Designing a nanobody against a helical UPF0342 protein

How can a nanobody's loops fit a helical surface that mixes oily side chains with amides and charged groups? Burying the oily parts is favorable, but polar groups stripped of water need new partners. The target here is UPF0342 protein SAMN06264849_10187 from Melghirimyces.

Target sequence: MSEENVYDKAHELARTIRSSEEWKALAKTWEDVDKNPEHRRYIEQFRELSMELQALQMQGKDPSQEKGEEWNRLLQKIQSDSTLSKYLESERRFGQLMADINRIVSGPVEELYKNSRGK

Starting nanobody: QVQLQESGGGLVQAGSSLRLACAATGSFFIYIDMGWYRQAPGKQRGMVAIINSNGSITYADSVKGRFTISRDNAKNTVYLQMNSLKPEDTATYYCHAKVIRFIFQFAYDEDYWGQGTQVTVSS

Folding the sequences together gives this model.
Amino acid sequence: MSEENVYDKAHELARTIRSSEEWKALAKTWEDVDKNPEHRRYIEQFRELSMELQALQMQGKDPSQEKGEEWNRLLQKIQSDSTLSKYLESERRFGQLMADINRIVSGPVEELYKNSRGK
Amino acid sequence: QVQLQESGGGLVQAGSSLRLACAATGSFFIYIDMGWYRQAPGKQRGMVAIINSNGSITYADSVKGRFTISRDNAKNTVYLQMNSLKPEDTATYYCHAKVIRFIFQFAYDEDYWGQGTQVTVSS
């Protein structure tokens, strides 16, 4: 039926994501982080660095050695605290969910270009 | 994207040594671990040696004391020195890397595999 509107399905997907165990864990662990200003500061630093690294990834550029070392130092600090490490694990699980969803929704375009490139 | 290229396999006699190399190339590379797996005919692919980005190393019991994994960070290359080779080591050896990727501001893991290099150890 033509009532299968792509935008309606996208909204349904967003609702399903919000009810997922991955989202619930992310939201709960964020609440725990947000209660402590010091914890919140570390996670904000981590997210800022992650955004910078994602921008490099989108540009196809490698991070500098200094930036990689900064990532490792911050990650080790976060992993040494149980509240921060639980949030980080929840973020990684949610990231995997979003990566899987992106792969599914990108499939039609990827299939189109694979066929035109001679297989 | 990350590509892994193995080299160094071959046919050798028992007791010999081989050195495998796995070069990682790509436009964005922050790894969690890299290592070697092997698969003999009729068996499942199994871990041989893994080196973590923090430097820690894990070996399968069957290769401890005979195999050594090392890494050259400047070249993004992982090596497997295989000494005292036995016929039981005959297998296809695969390079593996677990790499950090990002989507919608979130980090996640992605696995990359090489095509494999054959190691055959004759008695």

All structures and outcomes here are predicted by computation, and none is measured. Numbering runs sequentially along each chain, without an antibody scheme. Every swap is in the binder, and each candidate is made from and compared with the reference, the best design so far.

1. What happens on changing isoleucine 30 to phenylalanine and tyrosine 108 to valine? Ile30 in CDR1 rests on target Leu53 and Pro63, while Tyr108 in CDR3 covers target Gly95, Gln96 and Ala99. The pair is expected to hurt. No reliable pose emerges; valine may be too short to replace the ring, but neither swap is tested alone.

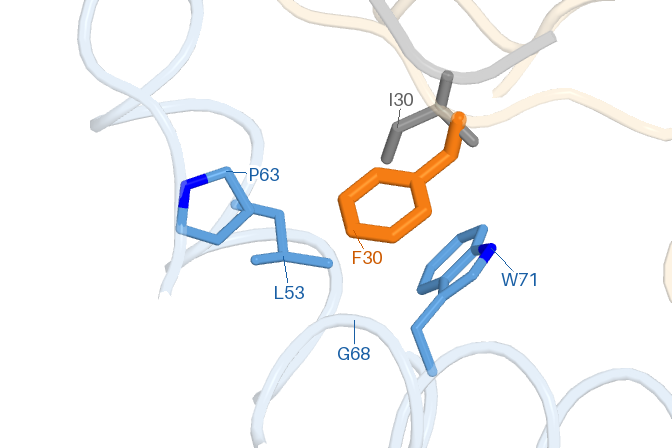
Isoleucine 30 to phenylalanine, with the old side chain gray, the new one orange, and target Leu53, Pro63, Gly68 and Trp71 blue. Each close-up shows one of several predicted models, with close polar atoms joined by dashes; the text goes by what most predictions agree on, which may be fewer bonds.

2. What about serine 27 to tyrosine and phenylalanine 28 to tyrosine? Both CDR1 residues form backbone hydrogen bonds with target Asp62; Ser27 also touches target Gly60, and Phe28 target Leu53, Leu56, Gln57 and Pro63. Predicted affinity is about unchanged, so the reference stays. Tyr27 finds no steady partner and Tyr28 only grazes Asp62, but a new backbone hydrogen bond between binder Ala107 and target Glu91 may compensate.

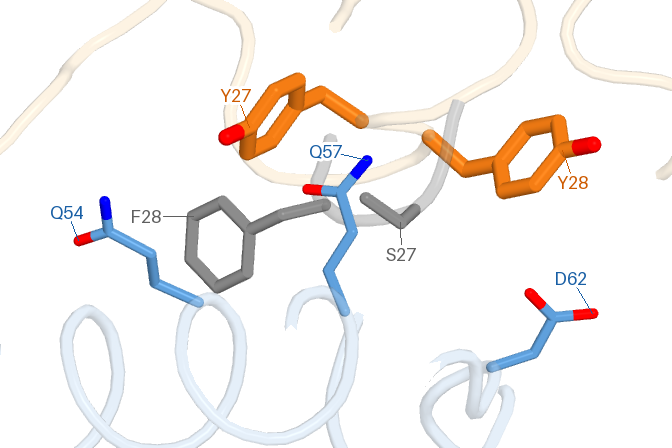
Serine 27 and phenylalanine 28 to tyrosine near target Gln54, Gln57 and Asp62, with the old binder laid onto the new pose.

3. How does CDR3 take glutamine 105 to methionine and tyrosine 108 to phenylalanine? Gln105 hydrogen-bonds to target Arg47, touches Met51 and has a backbone bond with Gln54; Tyr108 lies over target Gly95, Gln96 and Ala99. The modelled interaction gets weaker. The pose is uncertain, and either lost polar group could be responsible.

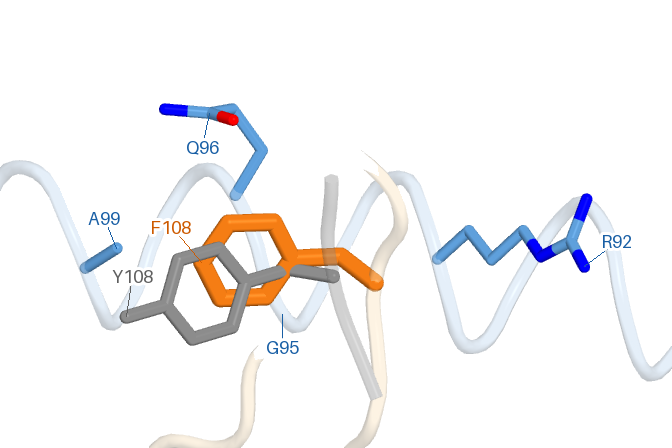
Tyrosine 108 to phenylalanine beside target Arg92, Gly95, Gln96 and Ala99.

4. What follows from isoleucine 30 to leucine and phenylalanine 104 to methionine? Ile30 touches target Leu53 and Pro63, and Phe104 in CDR3 meets target Met98. This candidate is a better predicted binder and becomes the reference. Leu30 sits against target Trp71, while Met104 only brushes target Gln54 and Met98. Binder Ser53 gains a hydrogen bond to target Asn72, and binder Phe29 gains a backbone bond with target Asp62 as Ser27 loses its own. The loops may settle more comfortably, though the credit cannot be divided.

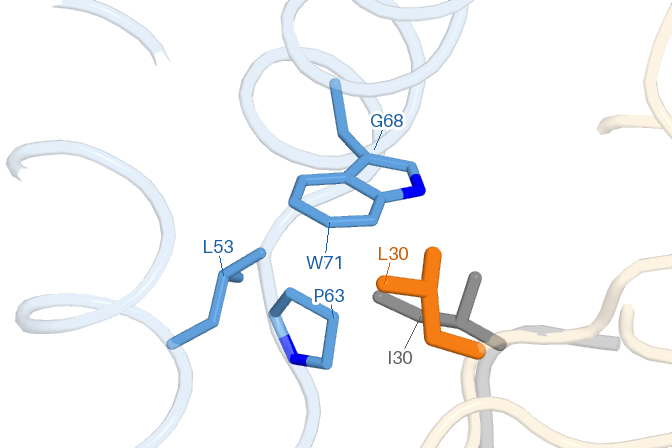
Isoleucine 30 to leucine among target Leu53, Pro63, Gly68 and Trp71.

5. What comes of phenylalanine 102 to leucine and tyrosine 108 to phenylalanine? Phe102 in CDR3 contacts target Ser50, Leu53, Gln54 and Trp71, with a backbone bond to Gln57; Tyr108 still covers target Gly95, Gln96 and Ala99. Predicted affinity is much lower. With no dependable pose, the cause may be the missing ring at 102, the missing hydroxyl at 108, or both.

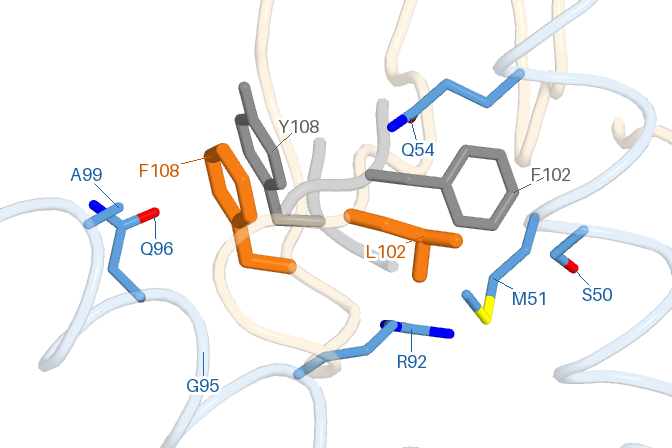
Phenylalanine 102 to leucine and tyrosine 108 to phenylalanine, with target Ser50, Gln54, Gly95 and Ala99.

6. Where do serine 53 to asparagine and phenylalanine 102 to tyrosine lead? Ser53 in CDR2 hydrogen-bonds to target Asn72, and Phe102 lies among target Ser50, Leu53, Gln54 and Trp71. The modelled interaction gets much stronger, and both swaps are kept. The pose shifts: binder Asn53 bonds to target Asn72 and Gln76 and touches Leu75, while Tyr102 meets target Arg47, Ser50 and Met51, with a backbone bond to Gln54. Binder Ile100 also reaches target Phe46, and binder Arg101 bonds to target Gln57. An amide can both donate and accept hydrogen bonds, which plausibly suits the target's amides, and tyrosine may suit its partly polar surroundings.

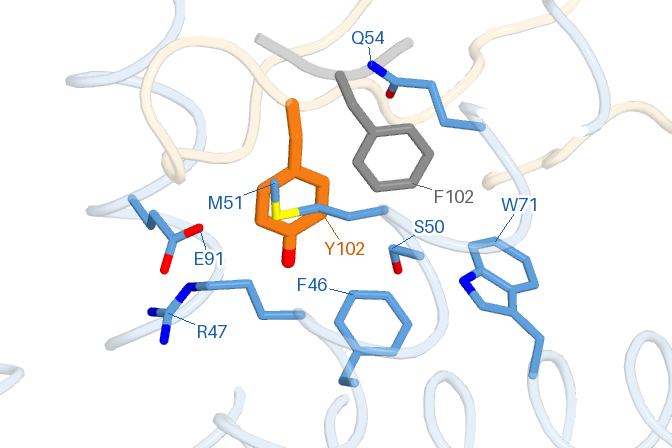
Phenylalanine 102 to tyrosine with target Arg47, Ser50, Met51, Gln54 and Trp71.

7. What is the effect of arginine 101 to glycine and aspartate 109 to glutamate? In CDR3, Arg101 touches target Gln54 and bonds to Gln57, while Asp109 forms a salt bridge with target Arg92. These swaps are expected to hurt badly. The binder cannot be placed reliably. Glycine removes a side chain and may loosen the loop, and glutamate may carry the charge too far out.

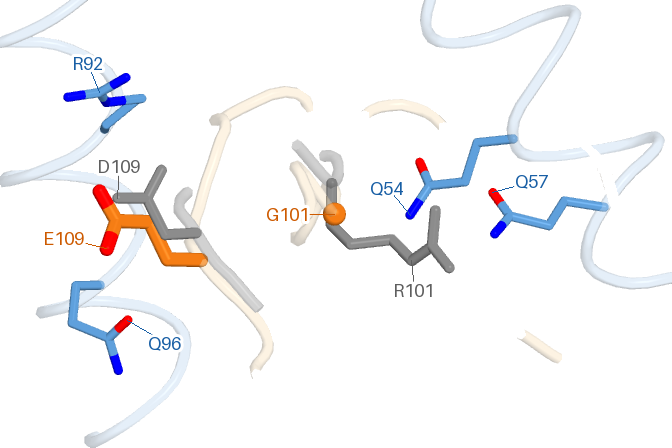
Arginine 101 to glycine and aspartate 109 to glutamate, with target Gln54, Gln57 and Arg92.

8. How does CDR1 respond to phenylalanine 29 to leucine and tyrosine 31 to proline? Phe29 only grazes target Gln57, and Tyr31 skims target Trp71 and Leu75. The result is a far poorer predicted binder. Leu29 takes up Trp71 and Pro31 has no lasting contact; binder Leu30 leaves target Leu53 and Trp71 for Asn72, which loses its bond to binder Asn53. Proline's restricted backbone may reshape the loop and displace useful neighbors.

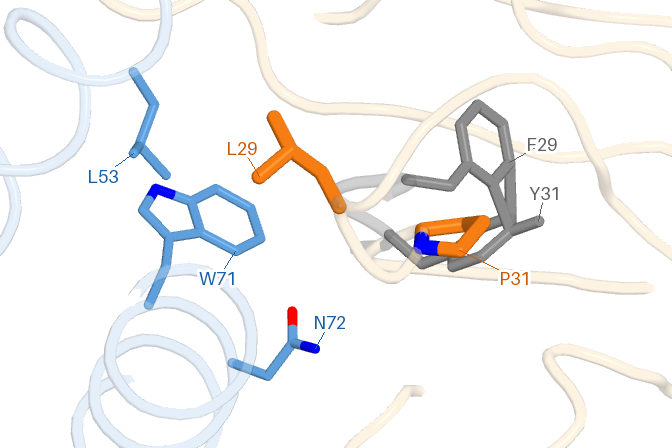
Phenylalanine 29 to leucine and tyrosine 31 to proline near target Leu53, Trp71 and Asn72, with the old binder overlaid on the new pose.

9. What about tyrosine 31 to histidine with asparagine 53 to isoleucine? Tyr31 lightly touches target Trp71 and Leu75, and Asn53 bonds to target Asn72 and Gln76. Predicted affinity is lower. His31 keeps the same faint contacts. Ile53 leans on Asn72 and Leu75 and retains a backbone bond with Gln76, but the amide's hydrogen bonds vanish, which is the likely cost.

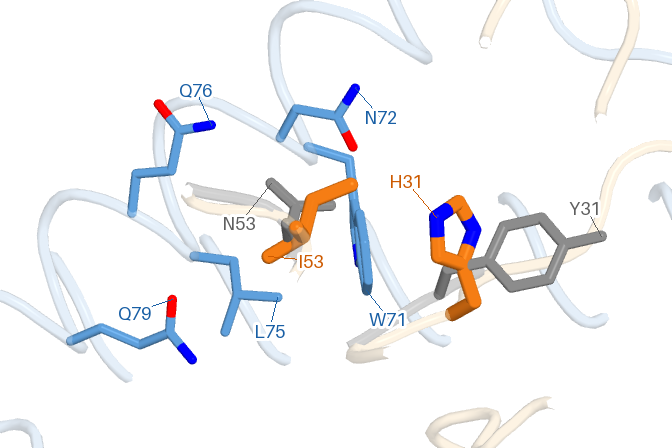
Tyrosine 31 to histidine and asparagine 53 to isoleucine beside target Trp71, Asn72, Leu75 and Gln76.

10. How do phenylalanine 106 to tryptophan and aspartate 109 to glutamate fare? Phe106 in CDR3 nestles against target Leu26, Glu91 and Phe94, and Asp109 pairs with target Arg92. The modelled interaction gets much weaker. No trustworthy pose remains. Tryptophan may be too bulky, although glutamate also features in candidate 7 and is equally suspect.

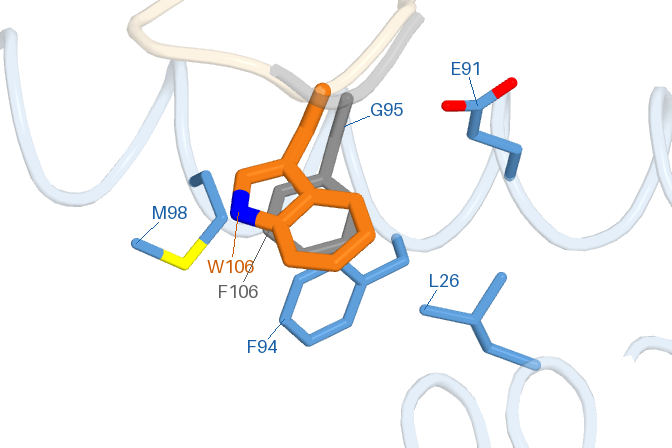
Phenylalanine 106 to tryptophan among target Leu26, Glu91, Phe94 and Met98.

11. What results from asparagine 52 to histidine and alanine 107 to lysine? Asn52 in CDR2 just reaches target Gln79; Ala107 in CDR3 touches target Glu91 and shares a backbone bond with it. Predicted affinity is far lower. The pose is too uncertain to explain this, though a long, positive lysine might fit poorly near target Arg92.

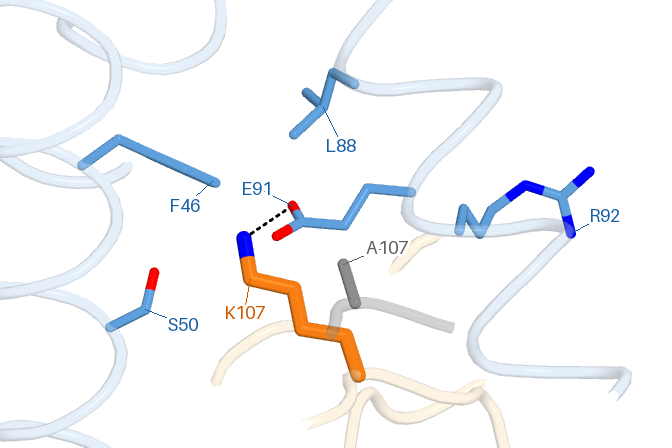
Alanine 107 to lysine near target Phe46, Leu88, Glu91 and Arg92.

12. What do leucine 30 to phenylalanine and alanine 107 to leucine do? Leu30 contacts target Leu53 and Trp71, and Ala107 sits at target Glu91. The modelled interaction holds about steady, and the reference stays. Phe30 adds target Gln54 and Gln57; Leu107 adds target Leu88 and Arg92 but loses the backbone bond. Binder Ile103 also leaves target Ala99 and Asn102, so gains and losses may cancel.

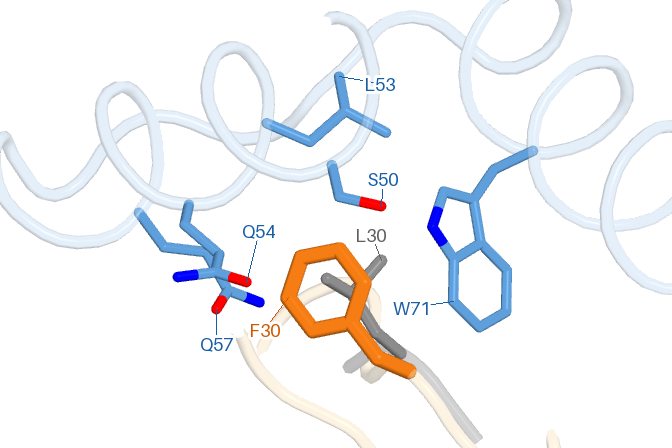
Leucine 30 to phenylalanine with target Leu53, Gln54, Gln57 and Trp71.

13. What happens with asparagine 52 to serine and aspartate 109 to tryptophan? Asn52 brushes target Gln79, and Asp109 makes the salt bridge to target Arg92. This is a poorer predicted binder. Ser52 has no stable partner, and Trp109 lies against Arg92, which probably does not repay the lost charge pairing.

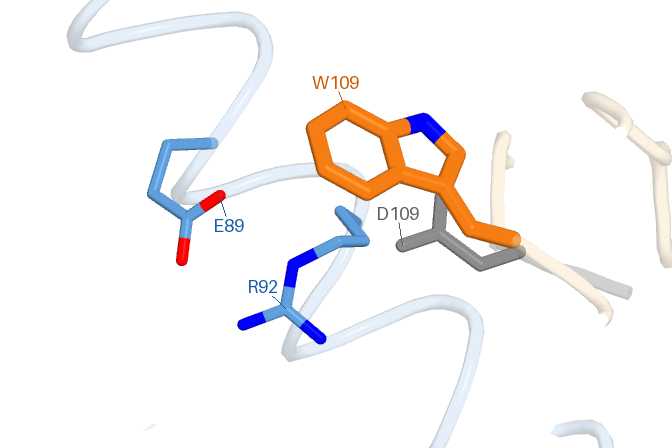
Aspartate 109 to tryptophan beside target Glu89 and Arg92.

14. How about phenylalanine 28 to leucine and asparagine 53 to leucine? Phe28 by now only skims target Gln57, while Asn53 bonds to target Asn72 and Gln76. The combination is expected to hurt. Leu28 remains peripheral, and binder Leu53 touches target Trp71, Asn72 and Leu75 without hydrogen bonds. As in candidate 9, an oily side chain seems a poor substitute for the amide.

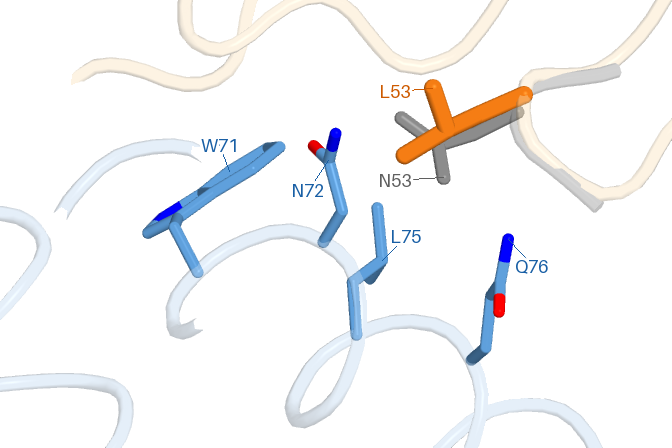
Asparagine 53 to leucine with target Trp71, Asn72, Leu75 and Gln76.

15. What comes of phenylalanine 29 to valine and phenylalanine 106 to leucine? Phe29 grazes target Gln57, and Phe106 meets target Leu26, Glu91 and Phe94. Predicted affinity is higher, making this the reference. Val29 settles on target Leu53 and Pro63; Leu106 keeps Glu91 and Phe94 and trades Leu26 for target Gly95 and Met98. Binder Leu30 adds target Ser50. Smaller hydrophobic groups may allow a closer fit at either position or both.

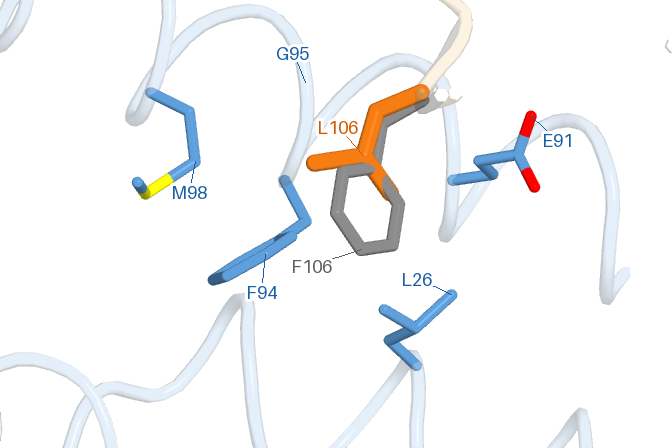
Phenylalanine 106 to leucine among target Leu26, Glu91, Phe94, Gly95 and Met98.

Candidate 15 is the best overall, a far better predicted binder than the start, with a confidently modelled interface. It carries Val29, Leu30, Asn53, Tyr102, Met104 and Leu106.

Its sequence: QVQLQESGGGLVQAGSSLRLACAATGSFVLYIDMGWYRQAPGKQRGMVAIINNNGSITYADSVKGRFTISRDNAKNTVYLQMNSLKPEDTATYYCHAKVIRYIMQLAYDEDYWGQGTQVTVSS

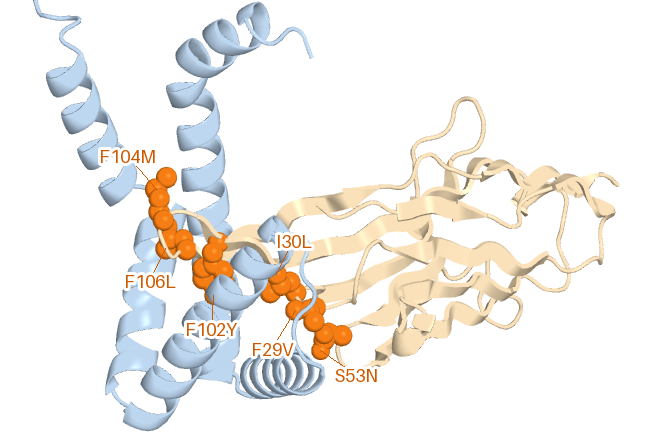
The whole final complex, with the target pale blue, the binder pale orange and side chains that differ from the start as orange spheres.

What does this target want? The predictions favor modest hydrophobic side chains at binder positions 29 and 30, against target Leu53, Pro63 and Trp71, and an amide at binder position 53 for target Asn72 and Gln76. CDR3 carries most of the interface. There they favor Arg101 bonding to target Gln57, Tyr102 beside target Arg47 and Met51, Leu106 against target Phe94 and Met98, Tyr108 over target Gly95 and Ala99, and Asp109 paired with target Arg92.

They disfavor oily residues at binder position 53, replacing Tyr108 or Asp109, and designs bearing Pro31, Gly101, Leu102, Trp106 or Lys107. Because the swaps all come in pairs, each single-position preference is an inference, firmest where it recurs, at 53, 108 and 109.